# Fitting a helical minibinder to elongation factor 1-beta

This site on elongation factor 1-beta from Methanomassiliicoccales poses a mixed chemical problem. A loop phenylalanine and nearby leucine, alanine and methionine side chains offer a greasy surface, but beside them lie an acidic loop and polar strand residues. A binder has to cover the nonpolar part without stranding polar groups away from water.

The target sequence is: MGTVAATYSLMPEDTEFDFQALIAQLPSLVPANVKVAKAEIKPLAFGLKKLETAFVMEDAPGLVDKLEEALRAVPGIQNVETEQVSLL

The starting binder, 72 residues long, is: SPNFMIIVRLFKKNMRKYLRRLLEEYGEEEAVRIVEEEMRRNLGRALYEAMKREFKKELRRQLREGRYRGHR

Modelled complex:
């Protein structure tokens, strides 16, 4: 079984979104056995910013799906874009 | 794709608020420069083309709205 790295862009509904609160919650938000590797606030456009996130986990059935489900469930996040999912 | 249209919708919503503020603070010429520069810097090609069209529509809408409110 390998190790999976997955990178996402989390796009908020508006400019008022509290990214620092989300970053603080990520360790408890993600499924067990998923580690937060990166969380960086990046500009988008029109005053909007996004959170660029990266996670490392075991290559286990359904784990990436559970992670993505958890990310999409975050209140105030409009869109979760998968940037890359790779075996390490 | 469905994600592309969701992203366009998100940007349209936020562009409307942003453009109104810029028009009020800086006027048309400077507001246009700021928005166009931001799109060039931060958007990929497909999204840039879509948003450029949406920007032109929204600018025309807000300038028309301002003319009616500007009859003082």
């Amino acid at each position: 079984m390998g190790t999976v790295a997955a990178t996402y862009s989390l796009m908020p509904e508006d400019t008022e979104f509290d990214f620092q609160a989300l970053i603080a919650q990520l360790p408890s938000l993600v499924p067990a056995n998923v580690k937060v590797a990166k969380a960086e606030i990046k500009p988008l456009a029109f005053g909007l910013k996004k959170l660029e996130t990266a996670f490392v986990m075991e290559d286990a059935p359904g784990l990436v799906d559970k992670l993505e489900e958890a990310l999409r469930a975050v209140p105030g996040i409009q869109n979760v874009e998968t940037e890359q999912v790779s075996l390490l | 794709s469905p994600n592309f249209m969701i992203i366009v919708r998100l940007f349209k919503k936020n562009m409307r608020k942003y453009l109104r503020r810029l028009l009020e603070e800086y006027g048309e010429e400077e507001a246009v420069r700021i928005v166009e520069e931001e799109m060039r810097r931060n958007l990929g090609r497909a999204l840039y083309e879509a948003m450029k069209r949406e920007f032109k529509k929204e600018l025309r809408r807000q300038l028309r709205e301002g003319r009616y409110r500007g009859h003082r």

All structures and outcomes here are computed, and none has been measured in a lab. Each trial edits the best design so far, called the reference, and edits always refer to binder positions.

## Around the target's Phe46 loop

Trial 1. Owing to M15V and E38I, the complex is predicted to weaken greatly. In the reference, binder Met15 on helix 1 rests against target Phe46, while binder Glu38 on helix 2 touches target Ala45 and hydrogen bonds to the Phe46 backbone. The variant has no reliable placement. Isoleucine cannot make that side-chain bond and valine has less reach than methionine, so either edit could be responsible.

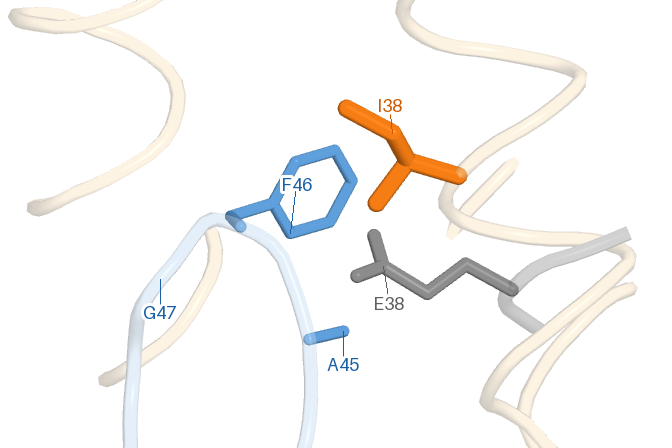
E38I beside target Ala45, Phe46 and Gly47, with the old side chain in gray, the new one in orange and target residues in blue. In every panel, a dashed line is a polar contact in that particular model; the text follows the consensus of the predictions, so the two can differ.

Trial 2. A note on K13R with M15L: predicted affinity stays about the same. Binder Arg13 keeps the lysine's hydrogen bond to the backbone of target Glu13 and adds one to target Gln78. Binder Leu15 meets target Phe46 as methionine does, and binder Tyr18 picks up target Gly47. The added contacts bring no clear benefit, so the starting design remains the reference.

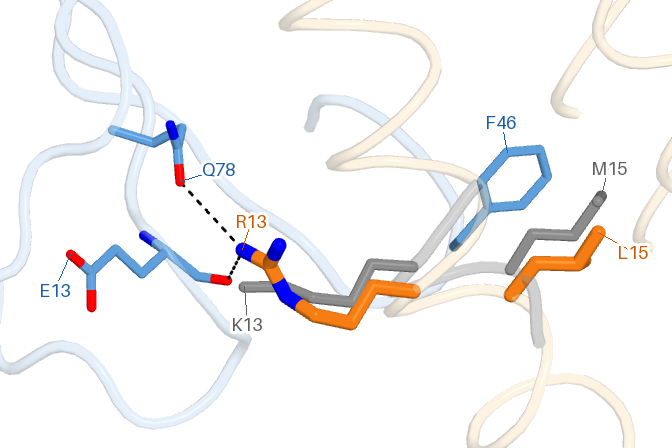
K13R and M15L with target Glu13, Phe46 and Gln78.

Trial 3. For Y18Q, the predicted change in binding is a decrease. Binder Tyr18, on helix 1, lies against target Phe46, and with glutamine there the binder's position becomes uncertain. A flexible amide is probably a poor substitute for a broad ring next to a phenyl group.

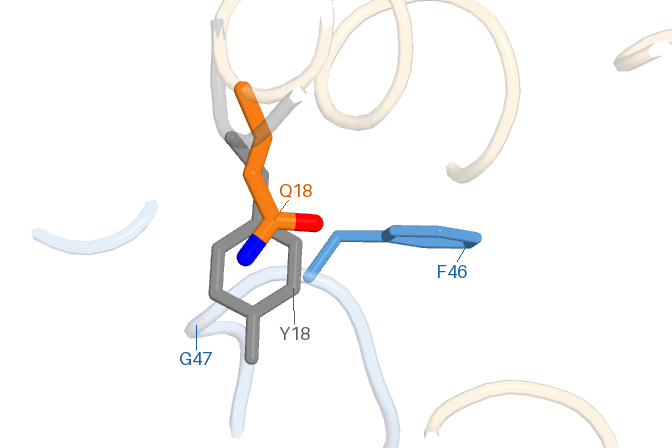
Y18Q next to target Phe46 and Gly47.

## The target's strands and the flank of the loop

Trial 4. Given N3R and N42I, the variant is expected to fall far short of the reference in binding the target. Binder Asn3, early in helix 1, only grazes target Asn79 and Glu81. Binder Asn42, on helix 2, sits against target Leu44 and hydrogen bonds to its backbone. No dependable complex emerges for the variant. Losing that amide is a plausible cause, though the bulkier arginine could also contribute.

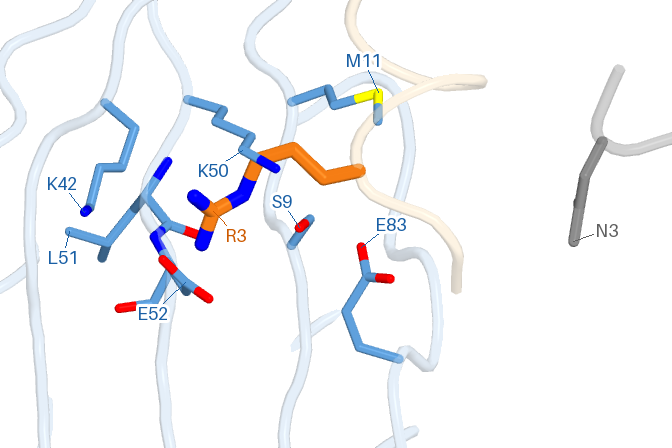
N3R, with the variant laid onto the earlier design's pose, among target residues including Met11, Lys50, Glu52 and Glu83.

## Helix 1 against target Phe46 and Met11

Trial 5. Carrying M15Y, the modelled complex appears less stable than the reference. Binder Met15 offers target Phe46 a flexible, nonpolar surface, whereas the tyrosine variant cannot be placed with confidence. One possible reason is that the hydroxyl ends up in a greasy spot with no hydrogen-bond partner.

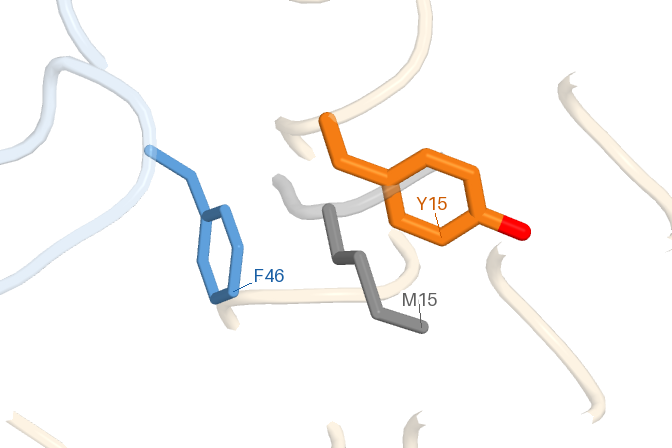
M15Y beside target Phe46.

Trial 6. Owing to Y18P, the complex is predicted to weaken. The edit removes the binder ring that leans on target Phe46, and the variant finds no settled arrangement. Proline also lacks the backbone NH that a helix uses for hydrogen bonding, so it may distort helix 1.

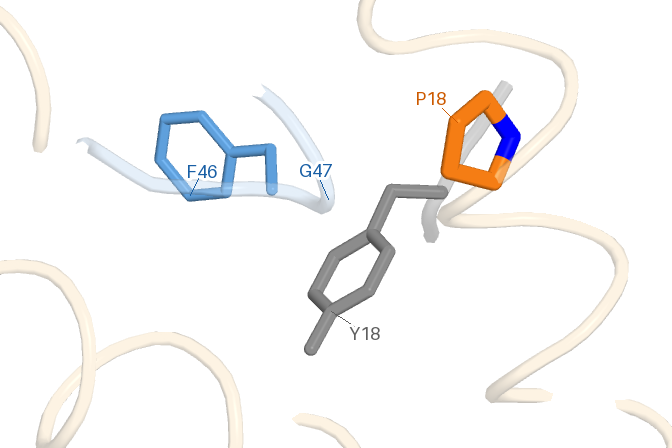
Y18P, with the variant superimposed on the earlier design's pose, near target Phe46 and Gly47.

Trial 7. A note on I7T with M15F: predicted affinity improves greatly, and this variant becomes the reference. Binder Ile7 lies against target Met11, which the smaller Thr7 hardly reaches, while binder Phe15 takes over the methionine's contact with target Phe46. Elsewhere, binder Asn3 now hydrogen bonds to target Asn79 and touches target Glu81, binder Phe11 gains target Ala45, and binder Leu10 loses target Gln78.

A ring with no hydroxyl may suit position 15 especially well, which would fit the tyrosine result. However, Thr7 could also let helix 1 settle differently, so the credit belongs to the pair.

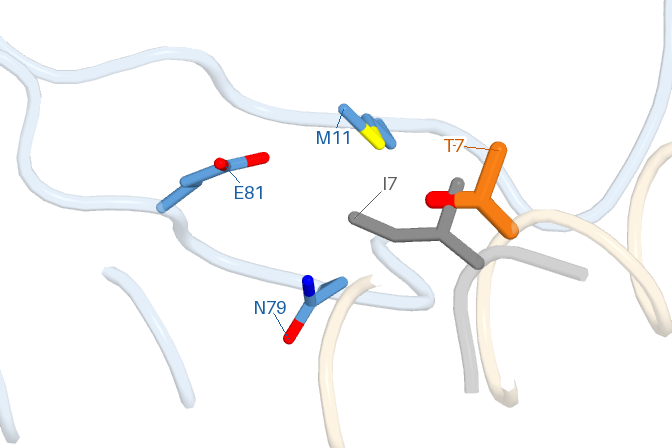
I7T with target Met11, Asn79 and Glu81.

## The binder's connecting loop, helix 3 and the middle of helix 1

Trial 8. For L43F, the computed change in binding is a large decrease. Binder Leu43, in the loop after helix 2, touches target Phe46, and the new phenylalanine reaches target Ala45 as well. Binder Leu10 gains target Met11, binder Val35 gains target Phe46, and binder Asn42 bonds to the backbone of target Leu44.

Against that, binder Asn3 parts from target Glu81, binder Glu38 from target Ala45, and binder Met51 from target Phe46. The larger ring may push its neighbours out of place, but this exchange of contacts does not readily explain so large a drop.

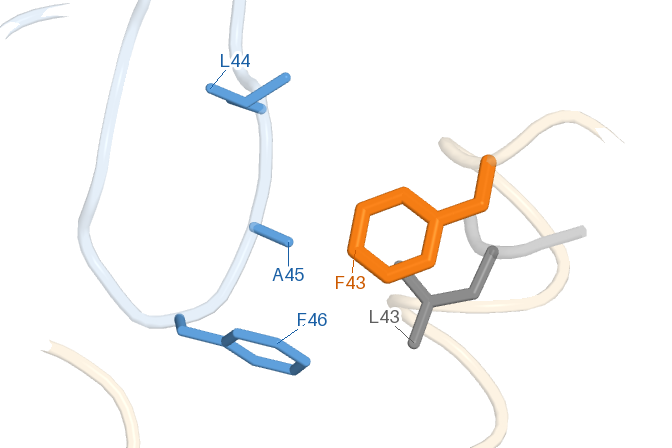
L43F beside target Leu44, Ala45 and Phe46.

Trial 9. Given N14Q and M51L, the variant is expected to bind far more weakly than the reference. Binder Asn14 sits against target Leu48, and binder Met51 reaches from helix 3 to target Phe46. The variant's placement is too uncertain to show what replaces those contacts. Both edits look conservative, yet one lengthens a side chain and the other adds a branch, and either might spoil a close fit.

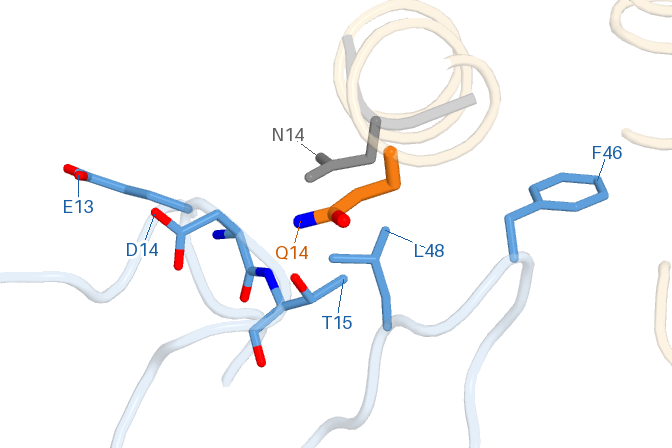
N14Q, with the variant laid onto the earlier design's pose, near target Glu13, Asp14 and Leu48.

Trial 10. Carrying L10I, the modelled complex appears more stable than the reference, and the edit is kept. Binder Leu10 touches target Glu13 and Leu48, whereas Ile10 touches target Leu48 and Gln78. The two side chains have the same size and similar greasiness, so the gain probably comes from shape, with the branch closer to the backbone fitting this surface better.

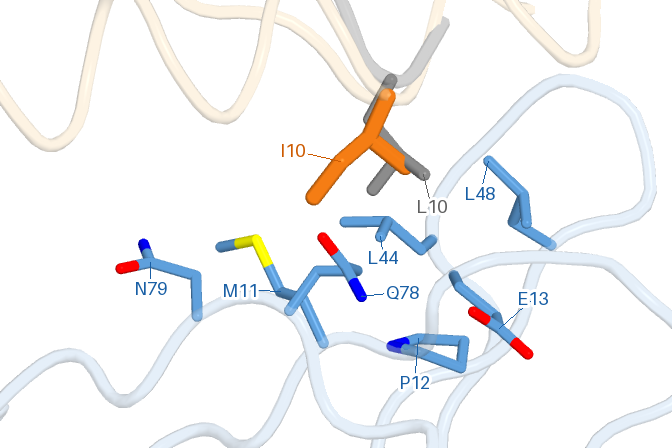
L10I among target residues including Met11, Glu13, Leu48 and Gln78.

## The target's two loops

Trial 11. Owing to N14I and Y18K, the complex is predicted to weaken sharply. In this reference, binder Asn14 hydrogen bonds to the backbone of target Glu13 and touches target Asp14 and Leu48, while binder Tyr18 covers target Phe46 and Gly47. The variant has no trustworthy bound arrangement. It gives up both an amide and a ring, and their separate costs cannot be read from this trial.

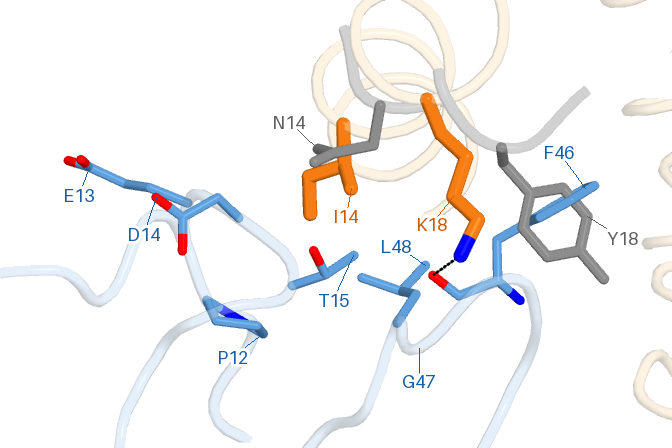
N14I and Y18K with target Glu13, Asp14, Phe46, Gly47 and Leu48.

Trial 12. A note on Y18K with E38P: predicted affinity falls steeply. Binder Tyr18 lies on target Phe46 and Gly47, and binder Glu38 touches target Ala45 and Phe46 while bonding to the latter's backbone. Where the variant would sit is unclear. The edits probably loosen the hold of both helices on this loop, and proline may also disturb helix 2.

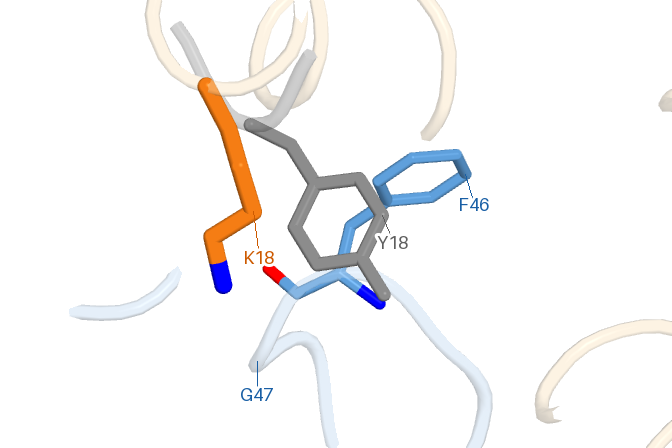
Y18K next to target Phe46 and Gly47.

Trial 13. For E38D with H71R, the predicted change in binding is an increase, and both edits pass into the reference. Binder Asp38 keeps the glutamate's contacts with target Ala45 and Phe46, including the backbone hydrogen bond, and binder Asn42 gains contact with target Leu44. Binder position 71, near the C terminus, has no lasting target contact as either histidine or arginine. The shorter acid may draw helix 2 closer, but an indirect effect of Arg71 cannot be excluded.

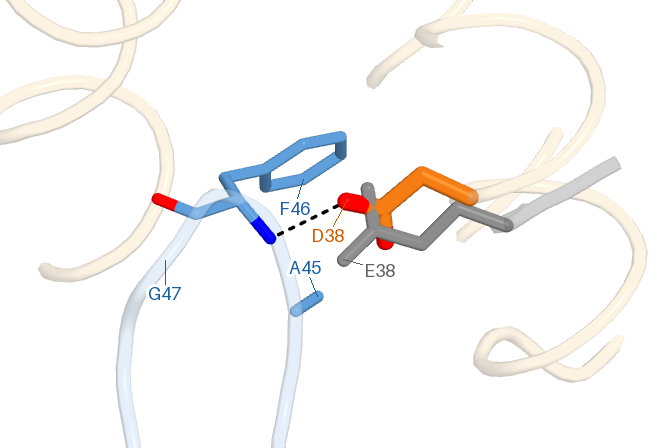
E38D beside target Ala45, Phe46 and Gly47.

## Helix 1 beside target Glu13, Leu48 and Gln78

Trial 14. Given N14Y, the variant is expected to fall far below the reference in binding. Binder Asn14 tucks against target Asp14 and Leu48 and bonds to the backbone of target Glu13, but the tyrosine variant has no convincing placement. The ring is probably too large for this space and cannot reproduce the short amide's hydrogen bond.

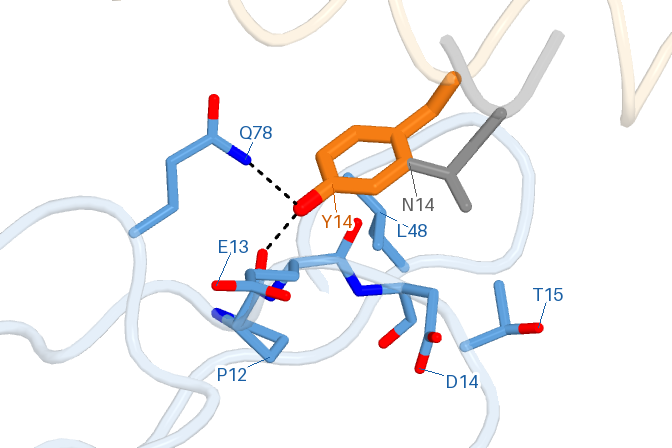
N14Y near target Glu13, Asp14, Thr15 and Leu48.

Trial 15. Carrying I10W, the modelled complex appears far less stable than the reference. Binder Ile10 rests on target Gln78, and with tryptophan the binder no longer takes up a well-defined position. The indole likely needs more room than there is between helix 1 and the target.

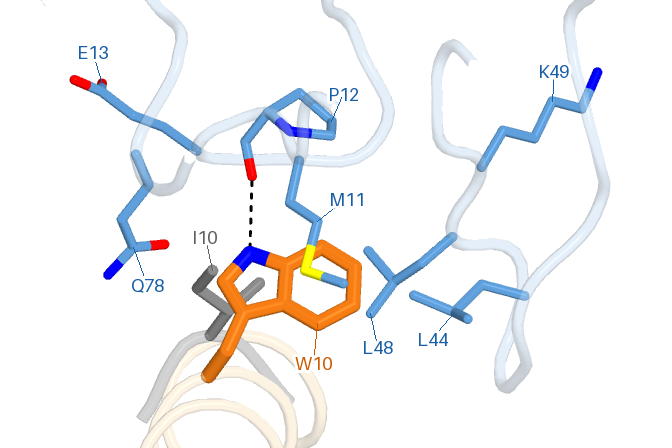
I10W among target residues including Met11, Glu13, Leu48 and Gln78.

Trial 16. Owing to I10L, the complex is predicted to weaken, so Ile10 stays. The restored leucine trades target Gln78 for target Glu13 and Leu48. Binder Lys13 gains a hydrogen bond to the backbone of target Glu13, and binder Asn42 gains target Ala45, but these additions evidently do not compensate. The result agrees with trial 10 in a different background and again suggests that shape matters here.

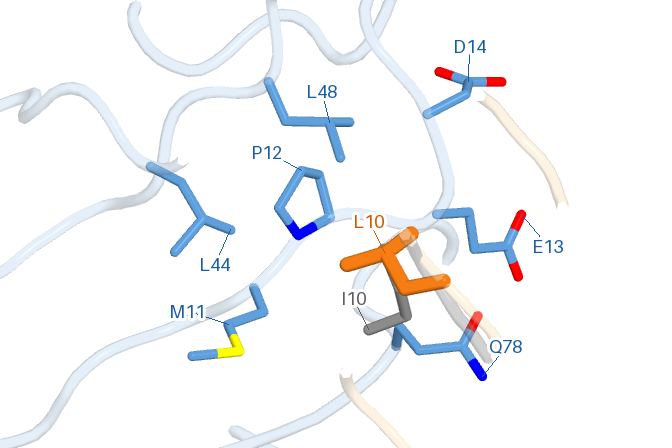
I10L with target Glu13, Leu48, Gln78 and their neighbours.

## The whole interface

The best design overall comes from trial 13. It carries I7T, L10I, M15F, E38D and H71R, and is predicted to bind far better than the start.

Its sequence is: SPNFMITVRIFKKNFRKYLRRLLEEYGEEEAVRIVEEDMRRNLGRALYEAMKREFKKELRRQLREGRYRGRR

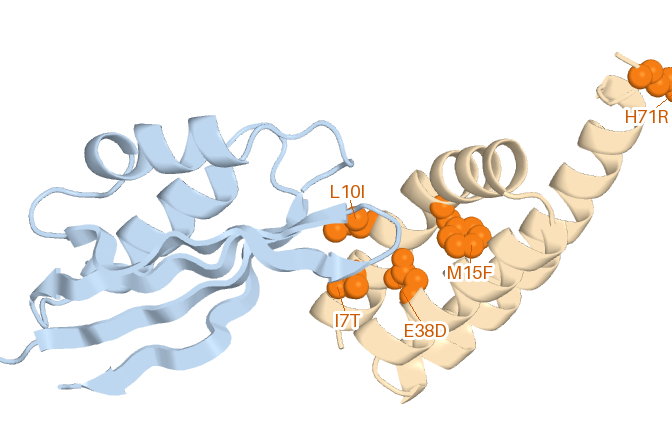
The whole final complex, with the target in pale blue, the binder in pale orange and the side chains that differ from the start as orange spheres.

The predictions favor a binder that surrounds target Phe46 with aromatic and other nonpolar side chains, here Phe11, Phe15, Tyr18, Met39, Leu43 and Met51. Binder Phe11 also spans target Leu44, Ala45 and Leu48. Single edits support isoleucine at binder position 10, tyrosine at 18 and leucine at 43. Binder Phe15 is favored together with Thr7, and Asp38 together with Arg71, without either pair being separated.

Around that core, the predictions favor short polar side chains that reach the target's backbone: binder Asn14 to target Glu13, and binder Asp38 to target Phe46. At the edges, binder Asn3 and Ile6 meet target Asn79, binder Asn42 rests on target Leu44, and binder Lys17 forms a salt bridge with target Glu16, although no trial isolates their contributions.

The predictions argue against large rings at binder positions 10, 14 and 43, tyrosine at 15, and glutamine or proline at 18. Isoleucine in place of the polar residues at 14, 38 or 42 also fares badly, though only ever tried alongside another edit. On this computed evidence, the site wants a closely fitted nonpolar pocket for its phenylalanine, bordered by compact hydrogen-bonding groups.